The target was 60S ribosomal protein L27.

Target sequence: MVKFLKPNKAVVMLQGRFAGRKAVIIRSFDEGTRDRPYGHCLVAGISKYPSKVIRKDSAKKTAKKSRVKAFIKLVNYTHVMPTRYTLDVDLKEVVTPDVLVSKDKKVTAAKETKKRLEERFKSGKNRWFFSKLRF

Starting nanobody, numbered sequentially along the chain: EVQLVESGGGLVQPGGSLTLSCAASGSGFKIIAMAWYRQAPGKKRELVAGILSKGQIFYMDSVKGRFTISRDNAKNSVYLQMNSLRAEDTAVYYCTALVRYELSGRIILYWGQGTLVTVSS

Structure prediction before any mutation:
Amino acid sequence: MVKFLKPNKAVVMLQGRFAGRKAVIIRSFDEGTRDRPYGHCLVAGISKYPSKVIRKDSAKKTAKKSRVKAFIKLVNYTHVMPTRYTLDVDLKEVVTPDVLVSKDKKVTAAKETKKRLEERFKSGKNRWFFSKLRF
Amino acid sequence: EVQLVESGGGLVQPGGSLTLSCAASGSGFKIIAMAWYRQAPGKKRELVAGILSKGQIFYMDSVKGRFTISRDNAKNSVYLQMNSLRAEDTAVYYCTALVRYELSGRIILYWGQGTLVTVSS
């Protein structure tokens, strides 16, 4: 097993539409699968980051700033860079490889992923994950 | 367009050392991350070490304590100091850079041509 590409590891996307975005590994396929006979992983990531929330913000303003857009993708191991960070949001039951087969299932999974990520952001935990990479 | 130029590969005895260098040329971009990958004959390409623009570092387990990645932001360069080399470290080593273009905001991964490291008696 590739230890640095385990479930709950936070990674940076290196290629594709979401290059530069942070994601978390949900499931790893070190030996590959029939369709993908190479090391790859199922990730959920942030396509649109939330804004900073302060205590003075109204409930309406806080809700707007806390919004996240999420993506779900199967990614070759060479297209992610692992980080030292982890994210222990439970997404295993929501984010599975089969949701990617159907547009409807993918939209549903992304919507639930968005909800769970927004709850984690509002808790104040995992602050590094919910901010853009700095230069 | 960004170009990555690698150097420092060669033939070395087991237990020896090499330093790999990689410089990103061009203008109009910021480097988000740089990394070294390697590919041995008949094997899959694997991430060896990486470094983010703010200095966060990653190593694969088999090279921890033997390899050191470092970065010179002023020169857009990354280095890989390889100590205590073993036969299993024999591979073509590739530099990569994840860049963001300042005007367009596009983010692109660039690969170097590769430099061969051979560890043999």
């Amino acid at each position: 097993m590739v230890k640095f590409l385990k479930p709950n590891k936070a990674v940076v996307m290196l290629q594709g539409r979401f290059a530069g975005r942070k994601a978390v590994i949900i499931r790893s396929f070190d030996e590959g699968t029939r369709d993908r006979p190479y090391g790859h992983c199922l990730v959920a990531g942030i396509s649109k980051y939330p804004s900073k929330v302060i205590r003075k913000d109204s409930a309406k303003k806080t809700a707007k700033k806390s919004r996240v857009k999420a993506f779900i993708k199967l990614v070759n191991y060479t297209h992610v860079m692992p980080t030292r960070y982890t994210l222990d949001v439970d997404l295993k039951e929501v984010v599975t490889p089969d949701v990617l087969v159907s547009k409807d299932k993918k939209v549903t999974a992304a919507k639930e992923t968005k909800k769970r990520l927004e709850e984690r952001f509002k808790s104040g935990k995992n602050r590094w994950f919910f901010s853009k990479l700095r230069f | 367009e960004v170009q990555l130029v690698e150097s420092g590969g060669g033939l070395v005895q087991p237990g020896g050392s090499l330093t790999l260098s990689c410089a990103a040329s061009g203008s109009g971009f910021k480097i988000i991350a740089m990394a070294w990958y390697r590919q041995a004959p008949g094997k899959k390409r694997e991430l060896v070490a990486g470094i983010l623009s703010k200095g966060q570092i990653f190593y694969m387990d088999s090279v921890k304590g033997r390899f050191t990645i470092s970065r010179d932001n002023a020169k857009n360069s990354v280095y890989l100091q390889m100590n205590s080399l073993r036969a299993e470290d024999t591979a073509v080593y590739y530099c990569t850079a994840l860049v963001r273009y300042e005007l367009s905001g596009r983010i692109i991964l660039y690969w170097g041509q590769g430099t061969l490291v051979t560890v043999s008696s």

All structures and changes in binding reported here were computed predictions, not laboratory measurements.

## Variant 1: G50I

The CDR2 mutation G50I made predicted binding much weaker. The glycine had only grazed target M81, and with isoleucine the nanobody could not be placed reliably. There was probably too little room for a branched side chain.

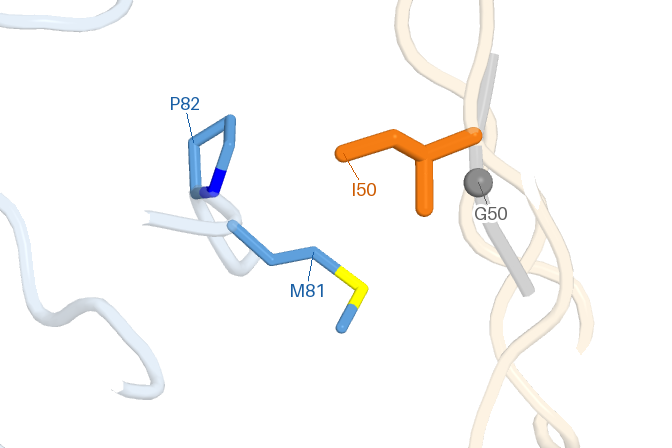
G50I beside target M81 and P82, with the old residue in gray, the new side chain in orange and target residues in blue. Only one of the repeated predictions is pictured each time, with dashes for its possible hydrogen bonds; only those that persist from model to model count as bonds in the text.

## Variant 2: I31F

I31F, in CDR1, ranked worse than the parent, still the starting design. The isoleucine had made marginal contact with target F135, and the variant had no dependable modelled pose. So slight a contact did not explain the loss.

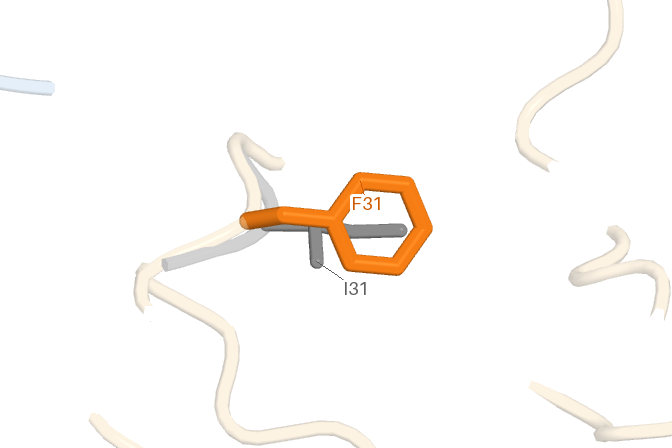
I31F, with no target residue near enough to be drawn.

## Variant 3: L98Y

Computed binding fell sharply with L98Y in CDR3. The leucine had rested against target L14, a pairing of two aliphatic side chains, whereas the tyrosine variant could not be positioned with confidence. The larger ring and its polar hydroxyl may not have fitted this site.

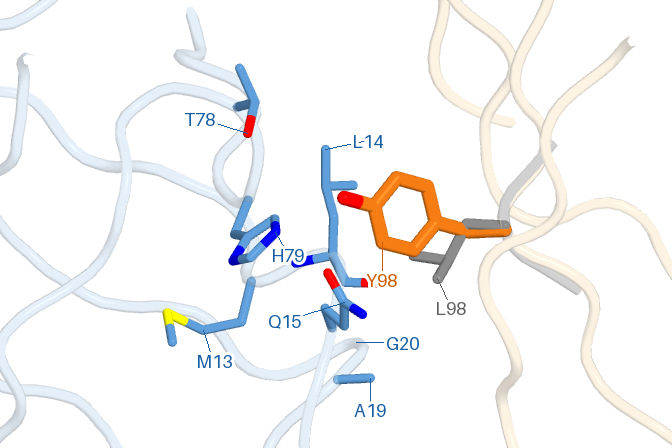
L98Y laid onto the parent's pose, with target residues including L14, A19 and H79.

## Variant 4: L109Q

L109Q, also in CDR3, strengthened predicted binding and became the new parent. Glutamine kept the leucine's contact with target L14 and added a hydrogen bond to the backbone of target T78, which a leucine side chain cannot make. In the binder's framework, Y37 gained a hydrogen bond to the target V80 backbone, R45 met target T78, and D61 formed a salt bridge with target K3. These additions apparently outweighed the lost contact between binder K30 and target F135.

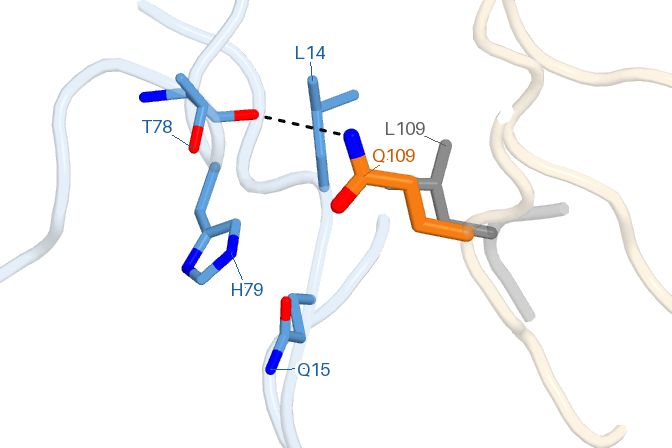
L109Q with target L14, Q15, T78 and H79.

## Variant 5: F58Y

The modelled interaction weakened with F58Y in CDR2. Phenylalanine had lain against target F4 and P82, but tyrosine retained only P82, and binder D61 lost its salt bridge to target K3. The added hydroxyl may have shifted the ring on this nonpolar patch.

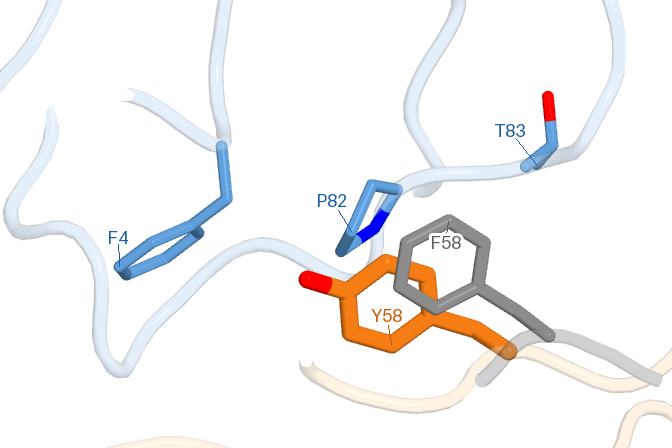
F58Y with target F4, P82 and T83.

## Variant 6: F58T

F58T left computed binding about the same and was not kept. Threonine exchanged the ring's contacts with target F4 and P82 for a hydrogen bond to the P82 backbone, suggesting that a polar contact could make up for the lost packing.

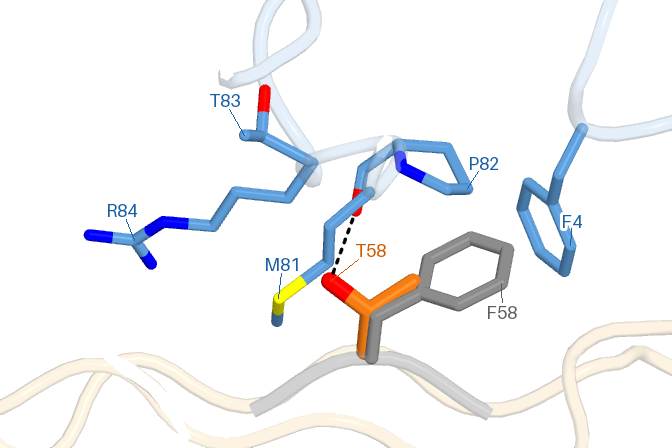
F58T with target F4 and M81 through R84.

## Variant 7: L98K

L98K ranked far worse than the parent. Where leucine had contacted target L14, lysine left the placement of the whole binder uncertain. A long, charged side chain was probably hard to accommodate against this hydrophobic surface.

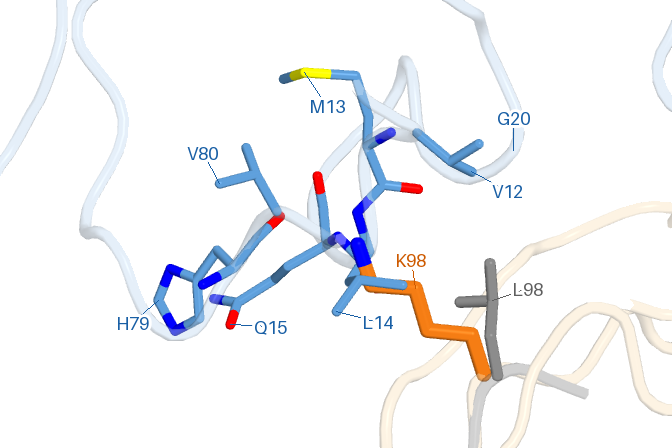
L98K laid onto the parent's pose, with target residues including V12, L14 and V80.

## Variant 8: F58H

Predicted binding was weaker with F58H. Histidine preserved the contacts with target F4 and P82, but the salt bridge from binder D61 to target K3 disappeared, as it had with tyrosine. Since threonine was tolerated, polarity alone was an unlikely cause, and the two polar rings may instead have seated less well.

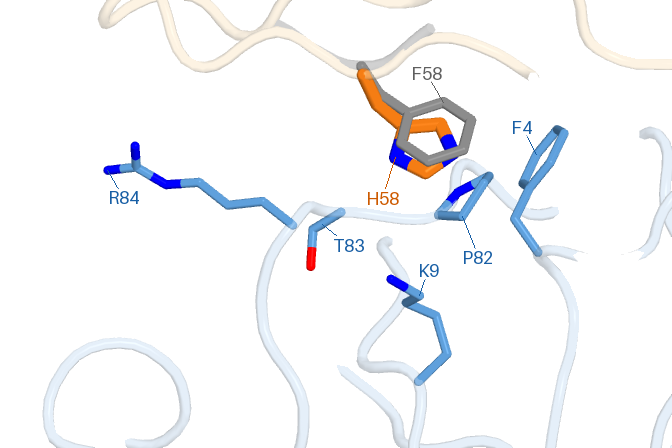
F58H with target residues including F4, K9 and P82.

## Variant 9: I107Y

Computed binding went up with I107Y in CDR3, and the mutation was carried forward. Isoleucine had touched target A19, while tyrosine covered both A19 and G20, small residues that leave room for a flat ring. Binder K30 also regained target F135. Binder D61 lost its salt bridge to target K3, so that pair was not required for a better rank.

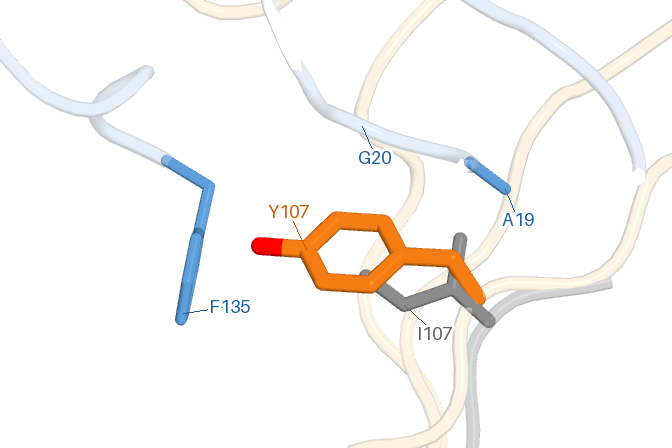
I107Y with target A19, G20 and F135.

## Variant 10: L98V

On the L109Q/I107Y parent, L98V weakened the modelled interaction. Valine kept target L14 and added A19, while binder L52 and Q109 gained target V12 and Q15, respectively. However, binder L47, R100 and W111 lost their respective contacts with target F4, F135 and T78. The shorter side chain may have changed how the whole binder sat.

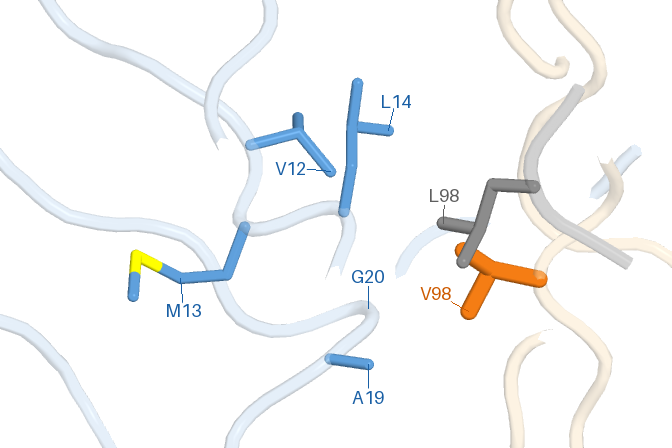
L98V with target V12, M13, L14, A19 and G20.

## Variant 11: K54D

The CDR2 charge reversal K54D ranked better and joined the parent. Lysine had lain against target R134, another positive residue, whereas aspartate hydrogen-bonded to target W128 and contacted L133. The new bond and relief of charge repulsion could both have helped. Binder L52 and Q56 also gained target V12 and Y85, respectively, while binder M60 lost target F4.

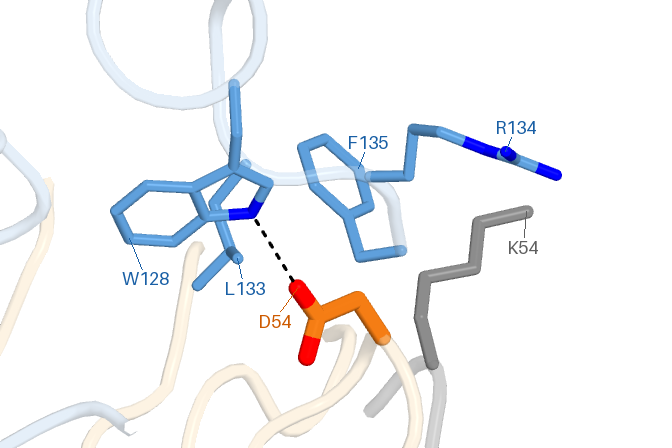
K54D with target W128, L133, R134 and F135.

## Variant 12: Y107K

Y107K made little difference to predicted binding, so tyrosine stayed. Lysine kept target A19, lost G20 and brought its charge close to the likewise positive target R21. Binder Y37 lost its hydrogen bond to the target T78 backbone. These costs may have been offset as binder L98 reached target A19 and binder Q109 hydrogen-bonded to target Q15.

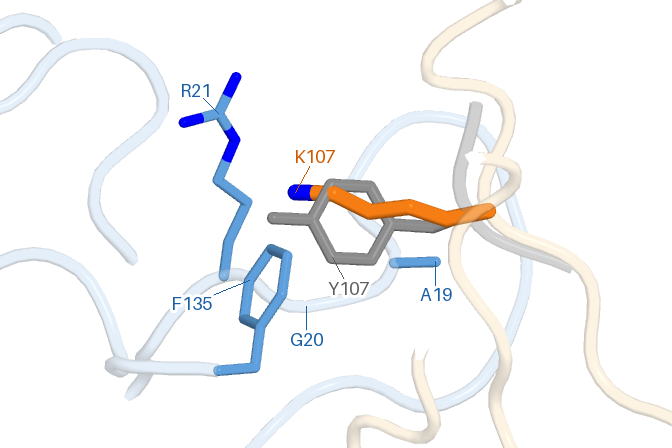
Y107K with target A19, G20, R21 and F135.

## Variant 13: K30L

K30L, in CDR1, ranked about level with the parent and was not adopted. Both side chains leaned on target F135, suggesting that this contact relied on hydrocarbon more than on charge. The hydrogen bond from binder Y37 to the target T78 backbone was again lost.

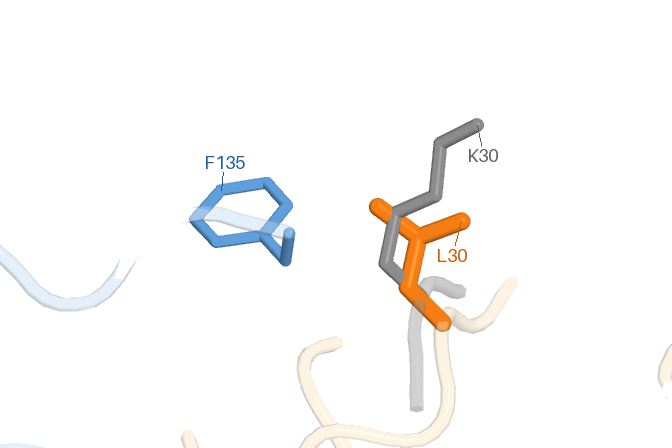
K30L with target F135.

## Variant 14: Q56V

The modelled interaction grew stronger with Q56V in CDR2, which was retained. Valine gave up glutamine's hydrogen bond to the target R84 backbone, but stayed against R84 and Y85 and added W128. Binder L52 extended to target W128 and L133, and binder F58 to target T83, although binder Y37 lost its bond to the target T78 backbone. A more continuous hydrophobic patch probably outweighed the lost hydrogen bonds.

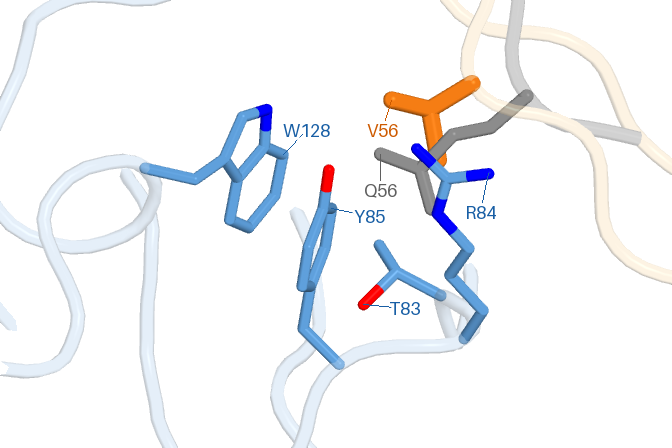
Q56V with target T83, R84, Y85 and W128.

## Variant 15: L52N

By the model, the CDR2 variant L52N was far less likely to bind. Leucine had nestled among target V12, M81, W128 and L133, and asparagine replaced all of this with a hydrogen bond to the target P82 backbone. Binder I32 took over target L133 from binder D54, binder F58 lost target T83, and binder Q109 lost its bond to target Q15. A small polar amide appeared to be a poor match for this hydrophobic cluster.

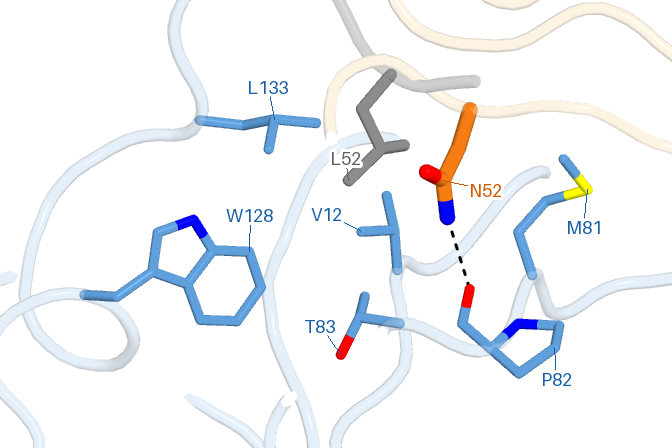
L52N with target residues including V12, M81, P82, W128 and L133.

## Variant 16: L98V

Repeated on the parent that now included K54D/Q56V, L98V sent computed binding down steeply. Leucine had spanned target L14 and A19, but valine reached only L14. Binder S53 and F58 lost target F135 and T83, respectively, and binder Q109 lost its hydrogen bond to target Q15. Binder Y37 regained its bond to the target T78 backbone and binder L47 met target M81, but these gains evidently did not compensate. Leucine's reach may have mattered more in this parent.

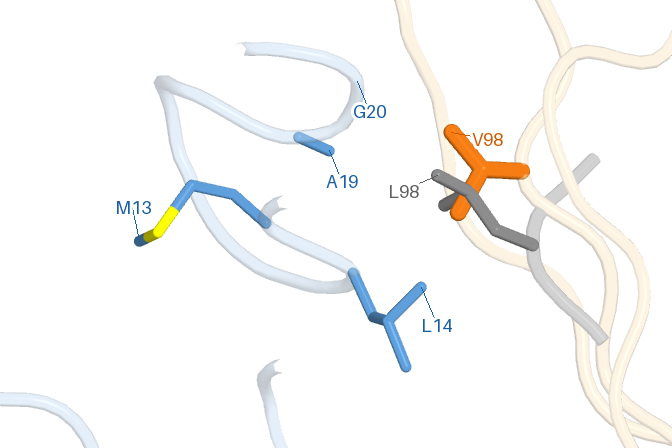
L98V with target M13, L14, A19 and G20.

## Overall ranking and target preferences

The best design was K54D/Q56V/I107Y/L109Q, from variant 14. It ranked far better than the start, and its interface was predicted with confidence.

Final sequence: EVQLVESGGGLVQPGGSLTLSCAASGSGFKIIAMAWYRQAPGKKRELVAGILSDGVIFYMDSVKGRFTISRDNAKNSVYLQMNSLRAEDTAVYYCTALVRYELSGRYIQYWGQGTLVTVSS

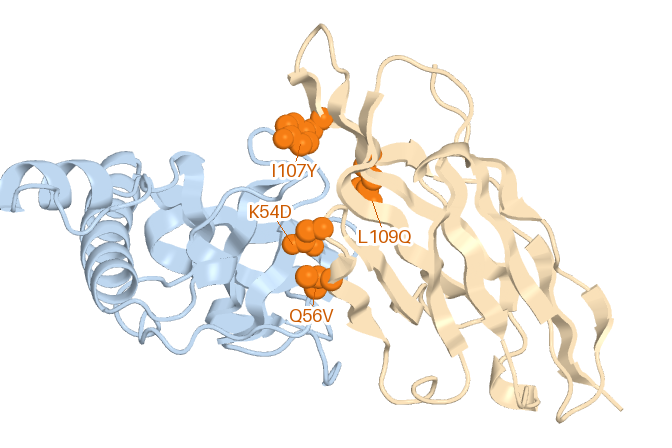
The final complex, with the target in pale blue, the binder in pale orange and the side chains that differ from the start as orange spheres.

The predictions favored a binder anchored by two leucines: L52 among target V12, M81, W128 and L133, and L98 against target L14 and A19. Around these, they preferred a small hydrophobic valine at binder position 56, beside target Y85 and W128, and tyrosine over isoleucine at 107, although lysine did about as well there. Polar residues were favored where they added hydrogen bonds while still packing, as with aspartate at 54 facing target W128 and glutamine at 109 facing target Q15 and the T78 backbone. Binder position 58 accepted phenylalanine or threonine near target P82, and position 30 accepted lysine or leucine against target F135.

The changes to avoid in the binder, by the model, were added bulk at G50 or I31, tyrosine or histidine at 58, a polar amide at 52, and an aromatic, charged or shorter replacement for L98.